# A minibinder against an Autobranchia fatty-acid binding domain

The binder covers a largely hydrophobic helical patch on its target, along with the neighbouring strands and a rim of more polar loops. The target is a cytosolic fatty-acid binding proteins domain-containing protein from Autobranchia, possibly just one domain of it. All structures and binding effects here are computed predictions, plausible but not measured.

Target sequence: MALDSIVDLLGGKWKLDRSENFDNFLKEMGLNVVFRKMAGAAKPCIEVKVEDGVVKIISKVSFFNKVMTIRLDEEYKETFDGLEMNCHSRWENGKLITEAIPAGEGKGKPQTFIRERVNDELVQTMTVGDVICTRVFKPCD

Starting binder, with 67 residues and three helices: MKPITREEFEEQLRLFSLVFPGPLRIALRMMEKALKEAEKEGVDPSEFRHQIRLLREYIKEQEAKAQ

Modelled complex:
Amino acid sequence: MALDSIVDLLGGKWKLDRSENFDNFLKEMGLNVVFRKMAGAAKPCIEVKVEDGVVKIISKVSFFNKVMTIRLDEEYKETFDGLEMNCHSRWENGKLITEAIPAGEGKGKPQTFIRERVNDELVQTMTVGDVICTRVFKPCD
Amino acid sequence: MKPITREEFEEQLRLFSLVFPGPLRIALRMMEKALKEAEKEGVDPSEFRHQIRLLREYIKEQEAKAQ
Repeated sequence: MALDSIVDLLGGKWKLDRSENFDNFLKEMGLNVVFRKMAGAAKPCIEVKVEDGVVKIISKVSFFNKVMTIRLDEEYKETFDGLEMNCHSRWENGKLITEAIPAGEGKGKPQTFIRERVNDELVQTMTVGDVICTRVFKPCD
Repeated sequence: MKPITREEFEEQLRLFSLVFPGPLRIALRMMEKALKEAEKEGVDPSEFRHQIRLLREYIKEQEAKAQ
């Protein structure tokens, strides 16, 4: 079952270890230099788990958590500070693939996220426009 | 370069939430830390300070609405 495979391969707690091309990804998203330096300096932790038939990705920055809910093989919405994204996620060949397209008002751009296990690391590939970014996480507690 | 407007700044916050969703007070600390690093590198801090000011104003307004 896809959810069992996702828990087995991607489940657990992960700490950002390194990034490639993240500044260009943020620039293509339209973030100015101040916000790009903010994002580039952060080293988030994430937790991946499955609850109630959905994948939950819990991002931890300082003392606060943000929960992203991922539903497989259906359209769903996620909202971030009033910016709505129409999302579709699938599990394919060991990859959790999410496509997100802006809905409603706002200036976000379509994005693609691919999360996969490579050896003992969680590799997140993010694409916006022609820019491809890789962020690699290592297990943590 | 022209200083960012309040409206443009709010759009930046919305876009930023796609990358780092979290409370605005945490974003403020991140921006303050980024300013300190930029000053160490010799980068002109004026736009950072401007955006920090905008974020503080925005947070104050949001907190007032919640009361």

Each design edits the parent sequence, meaning the best binder so far.

## Helix 1 and its flanking contacts

Design 1 is L18→M + A27→G + Q51→M. Binder L18 sits against target M29, F80, L83 and M85, A27 grazes target M38, and Q51 hydrogen-bonds to target N32. With these edits applied, binding is predicted to be greatly reduced. M18 loses target M85, and neither M51 nor binder Q12 bonds to the target N32 side chain. Those polar losses may explain part of the drop.

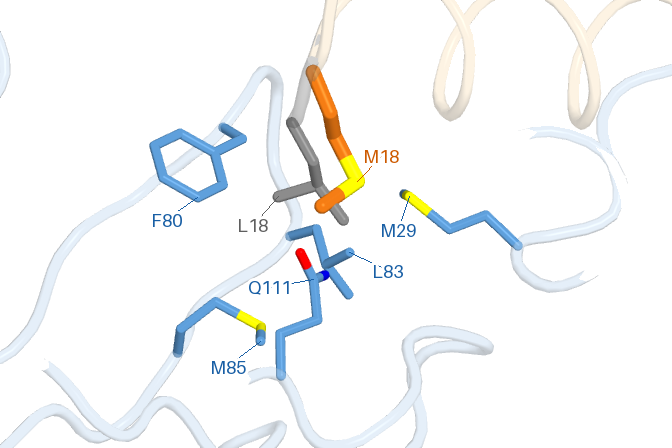
L18→M among target M29, F80, L83 and M85, with the old side chain gray, the new one orange and target residues blue. Only one of the repeated predictions is pictured each time, with dashes for its possible hydrogen bonds; a bond that most other predictions lack is treated as absent in the text.

L18→I + P23→K + A27→L revisits two of those positions and replaces the loop proline that rests on target F64. This binder is predicted to bind much more loosely. L27 reaches target M38, but I18 and K23 find no stable partner. Isoleucine's branching near the backbone may fit poorly, and losing proline may loosen the loop.

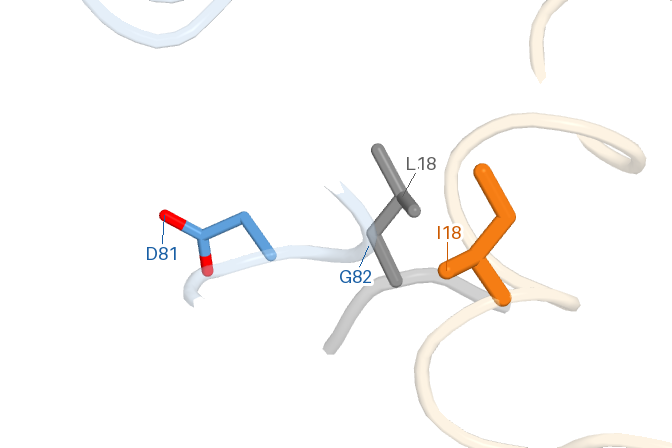
L18→I near target D81 and G82, with the old binder laid onto the new pose.

Under evaluation next is I4→S + L13→F + Q51→Y. Binder I4 brushes target N32, L13 touches target F35, and Q51 meets target N32 and V34. The result is a much looser predicted binder than the parent sequence. F13 and Y51 retain their partners, but binder E11, Q12 and S17 each lose a hydrogen bond. The added rings, both against target F35, may displace helix 1.

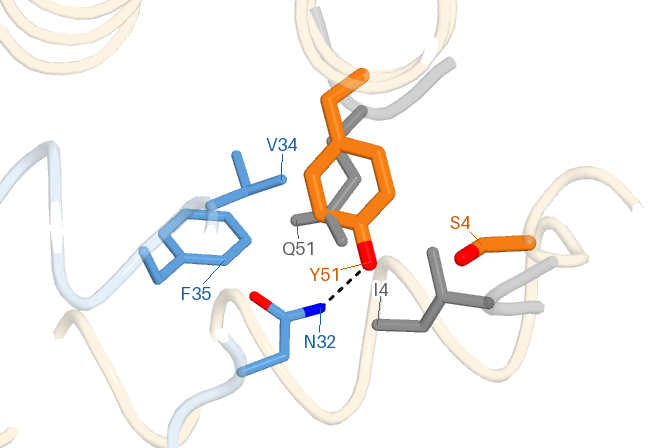
Q51→Y and I4→S with target N32, V34 and F35.

L13→M + R14→H + L15→Y changes consecutive helix 1 residues that touch target F35, L83 and G30, respectively. With these in place, expected binding is sharply reduced. M13 stays on target F35, H14 has no lasting contact, and Y15 moves to target L31. Binder E11 trades its hydrogen bond to target K107 for a salt bridge, while Q12 loses its bond to the target N32 side chain, suggesting a less well seated helix.

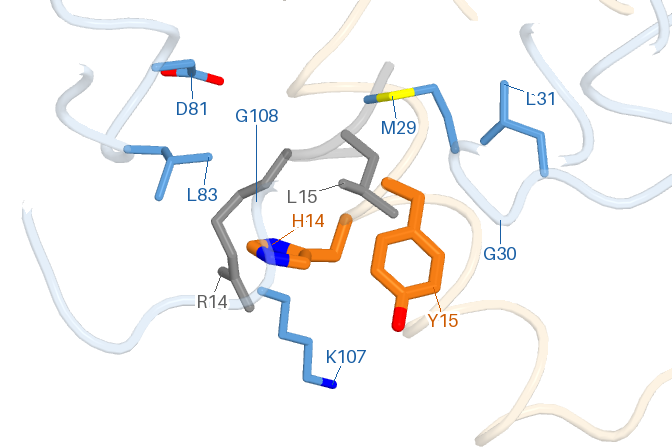
L15→Y and R14→H with target G30, L31, L83 and K107.

## The target's helical patch and polar rim

A34→L + F48→W + Y58→G edits helices 2 and 3. Binder A34 touches target K37 and M38, F48 covers target V34 and K37, and Y58 skims target D81. This design is modelled to bind about like the parent sequence, which is retained. L34 meets target M38 and A41, W48 keeps the same partners, and G58 has none. This edge appears to accept extra bulk without rewarding it.

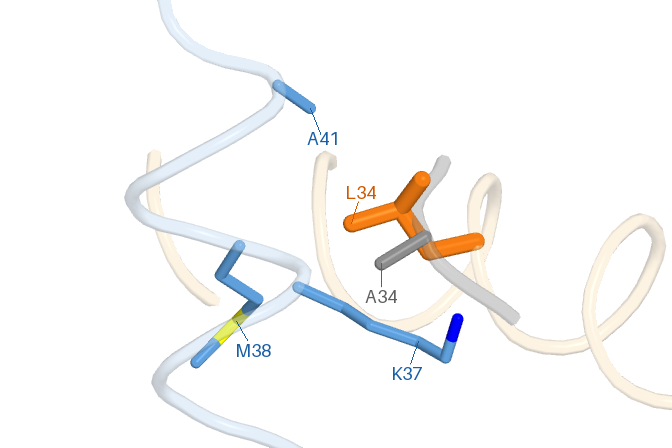
A34→L beside target K37, M38 and A41.

The next set is E11→L + E41→L + Q51→M. Binder E11 bonds to the backbone of target K107, E41 lightly touches target K37, and Q51 bonds to target N32. The resulting binder is predicted to be looser than the parent sequence. L11 still touches target K107 and M51 lies on target V34 and F35, but neither side chain can replace the hydrogen bond. Binder Q12 also loses a bond to target N32, so weaker polar anchoring is a likely cause.

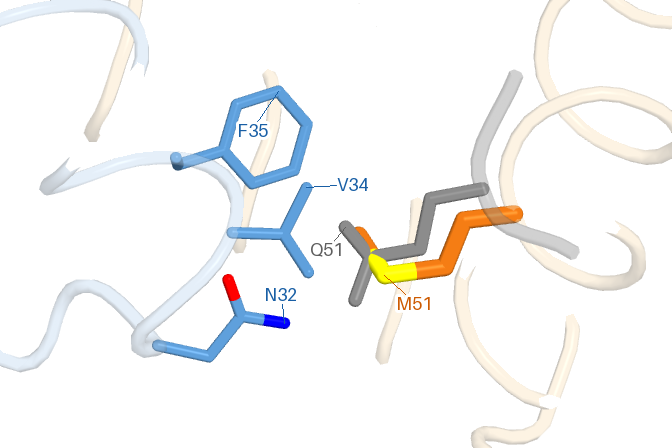
Q51→M beside target N32, V34 and F35.

In Q12→L + S17→Y + A34→W, the outgoing Q12 bonds to the backbone of target G30 and N32 and to the N32 side chain. S17 bonds to the target F80 backbone, and A34 touches target K37 and M38. With these edits applied, predicted binding is reduced. L12 keeps its packing but no hydrogen bonds, Y17 shifts to target D81 and K66, and W34 touches only target K37. New bonds from the binder backbone to target K66 apparently do not make up the loss.

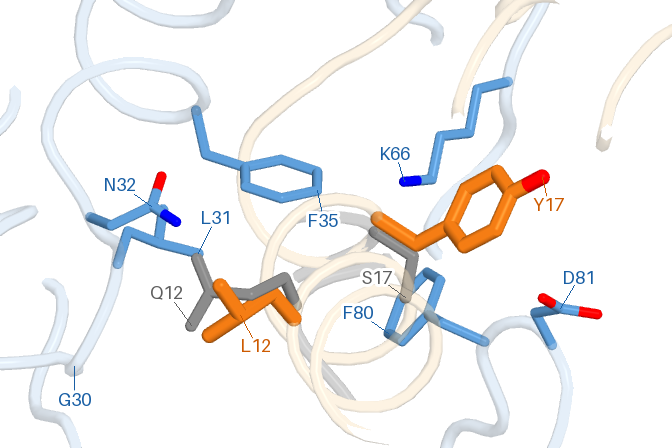
Q12→L and S17→Y with target G30, N32, K66, F80 and D81.

Q12→W + L15→D + F16→L replaces the same glutamine, along with L15 on target G30 and F16 on target F35, M38 and A39. This combination is expected to bind about as tightly as the parent sequence and is not carried forward. The pose changes: W12 lies on target G30, L31 and F35, L16 keeps its partners, and D15 forms a salt bridge with target K66, though close to negatively charged D81. The new arrangement may offset the lost glutamine bonds.

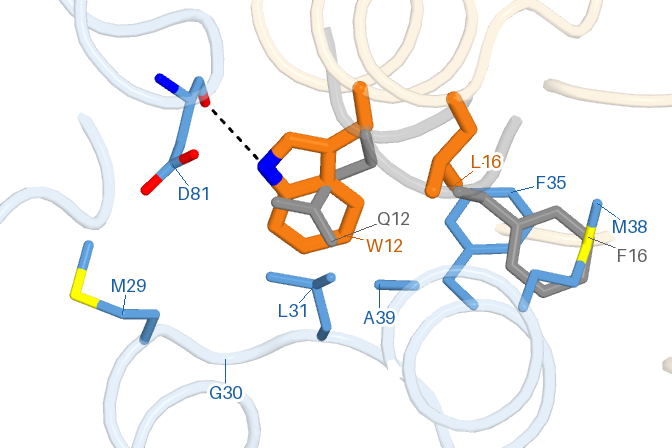
Q12→W and F16→L with target G30, L31, F35 and M38, with the old binder laid onto the new pose.

## The central contacts of helix 1

Design 9 evaluates F9→L + L18→M + I26→L. Binder F9 touches target F35, L18 occupies the target's M29, F80, L83 and M85 cluster, and I26 meets target S62. The result is a tighter predicted binder and becomes the parent sequence. L9 keeps target F35, M18 touches target M29, L83 and M85, L26 reaches target V61, and binder F16 gains target L31. Better hydrophobic fit is plausible, but L18→M also appears in design 1 and cannot be credited alone.

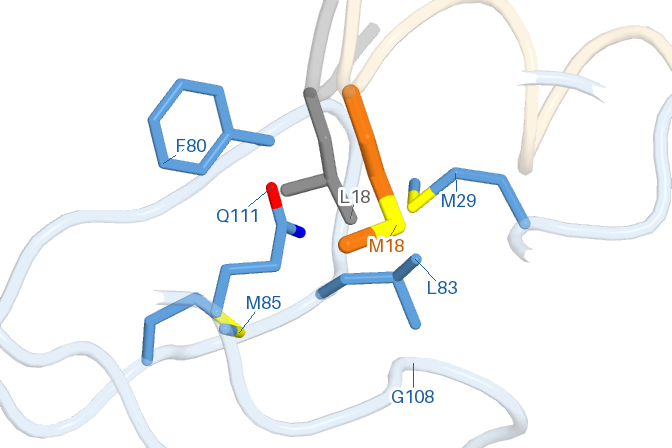
L18→M with target M29, F80, L83 and M85.

R14→E + F16→D + S17→D puts three acids on helix 1. Binder R14 grazes target D81 and L83, F16 lies against target L31, F35, M38 and A39, and S17 touches target D81. With these applied, computed binding is greatly reduced. No reliable pose emerges, so new contacts cannot be assigned. Burying a charge in the hydrophobic patch and placing acids beside target D81 are both likely penalties.

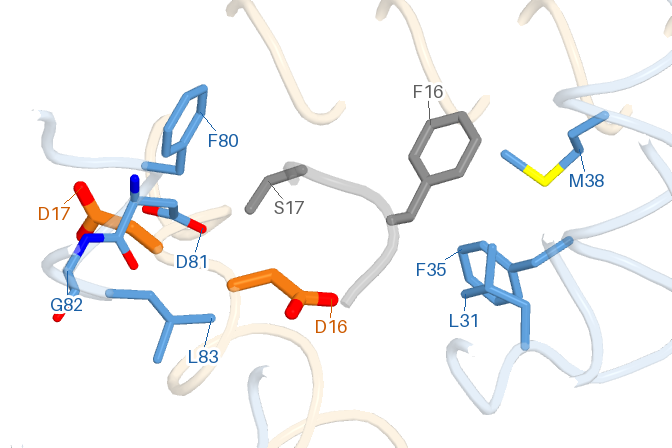
F16→D and S17→D laid onto the earlier pose, with target F35, M38, F80 and D81.

Q12→H + M30→V + E47→L alters the glutamine bonded to target G30 and N32, the methionine on target M38, and a glutamate skimming target V34. The binder is predicted to hold the target much more loosely. H12 keeps the backbone bonds but loses the one to the target N32 side chain, V30 stays on target M38, and L47 remains peripheral. These modest changes do not fully explain so large a drop.

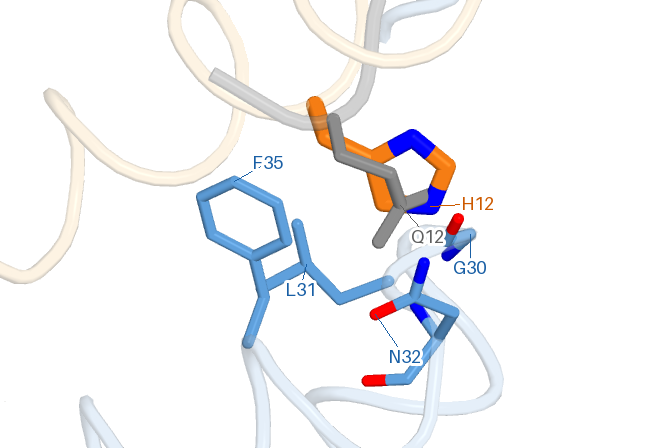
Q12→H with target G30, L31, N32 and F35.

## The binder's loops and neighbouring helices

Now P21→Q + E41→Q + Q51→L is evaluated. In the parent sequence, P21 touches target K66, E41 grazes target K37, and Q51 rests on target V34. The resulting binder is computed to be far looser. Q21 adds target S59 and L51 keeps target V34, but binder Q12 loses a bond to target N32, and binder F16 and L26 lose target L31 and V61. A loop less constrained without proline could disturb both adjoining helices.

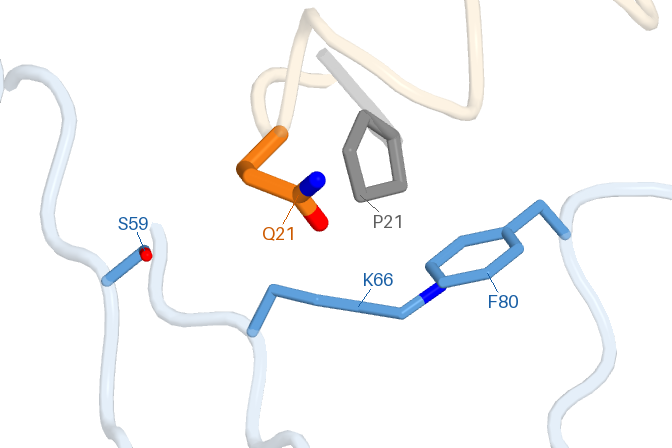
P21→Q with target S59, K66 and F80.

Q12→E + L15→H + F48→R replaces the residues meeting the target's G30 to N32 loop, plus the ring covering target V34 and K37. With these edits, predicted binding falls steeply, and the binder cannot be placed with confidence. Glutamate lacks glutamine's side-chain hydrogen-bond donor, and arginine may repel target K37, so either could contribute.

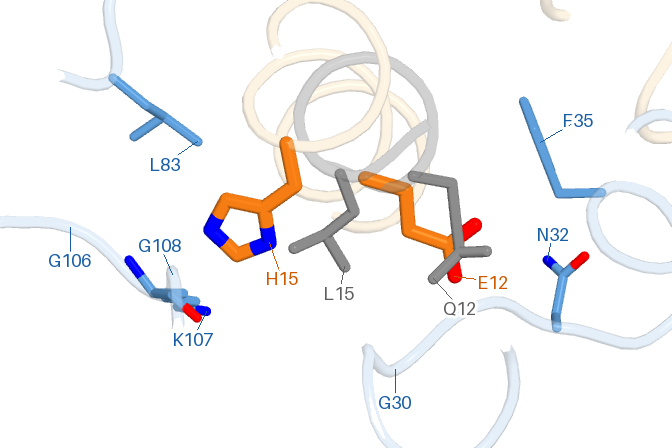
Q12→E and L15→H laid onto the earlier pose, with target G30, N32, F35 and K107.

F20→V + G22→V + V43→M edits the binder's loops. F20 touches target A39, A42, P44 and V61, G22 only brushes target F64, and V43 has no stable partner. This design is predicted to bind much more tightly and becomes the parent sequence. V20 keeps target A39 and A42, V22 covers target V61 and F64, and M43 reaches target K37. Binder M18 and V19 also gain target F80 and M29, respectively. Two valines may fit better than one large ring and a glycine, although no edit is tested alone.

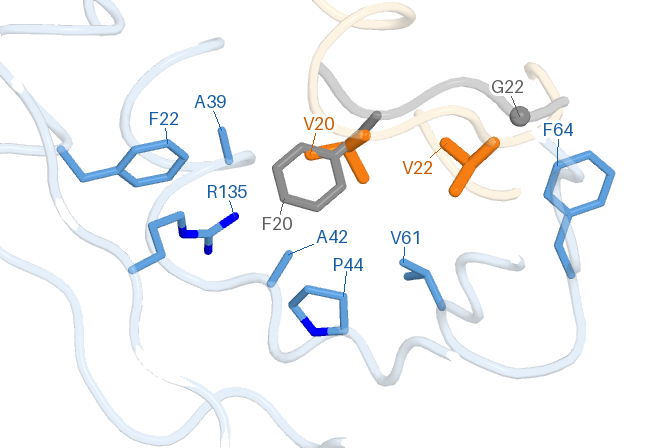
F20→V and G22→V with target A39, A42, P44, V61 and F64.

The set under evaluation is K40→E + E47→P + I59→V, in helices 2 and 3. Of the old residues, only E47 touches the target, lightly at V34. The result is about as tight a predicted binder as the parent sequence, which stays. P47 still grazes target V34, and the other two remain out of contact, which probably explains the tolerance. Binder M43 loses target K37, suggesting that this contact is dispensable.

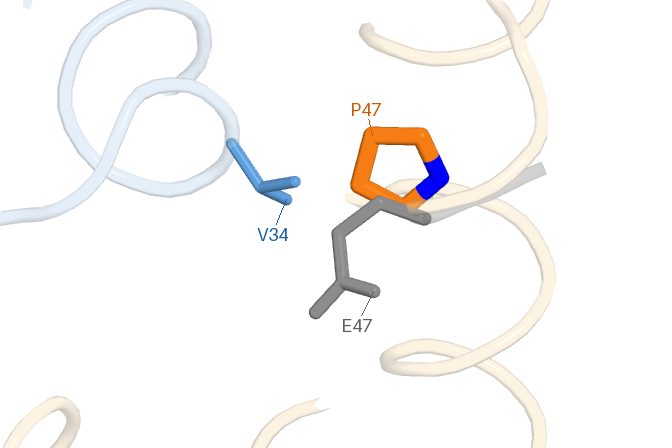
E47→P beside target V34.

M18→Y + V20→I + A34→F enlarges three side chains. Binder M18 sits in the target cluster around M29 and F80, V20 on target A39 and A42, and A34 on target K37 and M38. With these applied, modelled binding is greatly reduced. All three keep their partners, Y18 adds hydrogen bonds to target Q111 and K66, and F34 adds target A41. However, binder S17 loses its bond to target F80 and V19 loses target M29, so the bulk may push neighbours out of place.

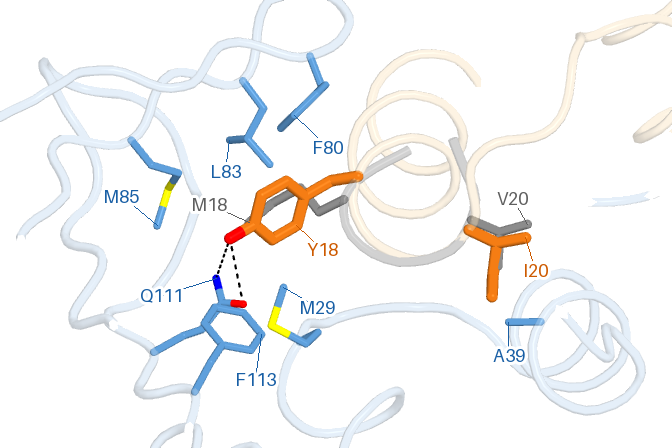
M18→Y and V20→I with target M29, A39, F80, M85 and Q111.

## The whole interface

The best design combines F9→L + L18→M + I26→L with F20→V + G22→V + V43→M. It is predicted to bind far more tightly than the start, with a confidently modelled interface.

Final sequence: MKPITREELEEQLRLFSMVVPVPLRLALRMMEKALKEAEKEGMDPSEFRHQIRLLREYIKEQEAKAQ

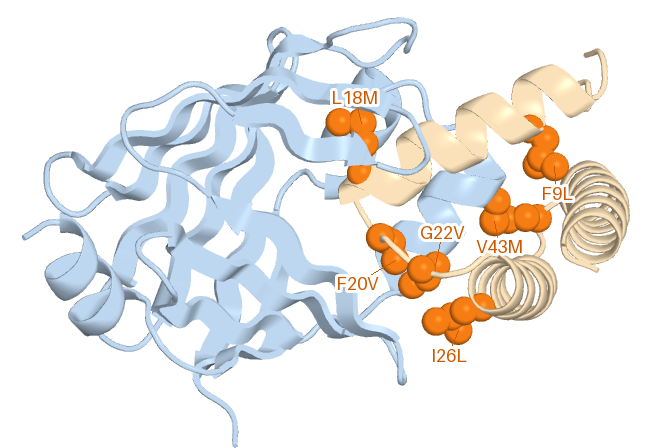
The final complex, with the target pale blue, the binder pale orange and side chains that differ from the start as orange spheres.

The predictions favor a hydrophobic centre on helix 1: binder F16 against target F35, M38 and A39, a flexible M18 among target M29, F80, L83 and M85, and V19 against target F22, L26 and M29. In the following loop, they favor valines at 20 and 22, with prolines retained at 21 and 23. Binder L26 adds nonpolar contact with target V61, while M30, M31 and F48 cover the target helix from V34 to M38.

At the rim, they favor neutral hydrogen-bonding side chains: binder Q12 for target G30 and N32, Q51 for target N32, and S17 for the target F80 backbone. The only design that replaces Q12 and maintains predicted binding adopts a different pose.

Because the edits come in groups, the cautions are inferences. The predictions argue against acids at binder 16 and 17, isoleucine or tyrosine at 18, and trading the rim's hydrogen bonds for hydrophobic contact. They reward added bulk only when the surrounding interface stays well seated.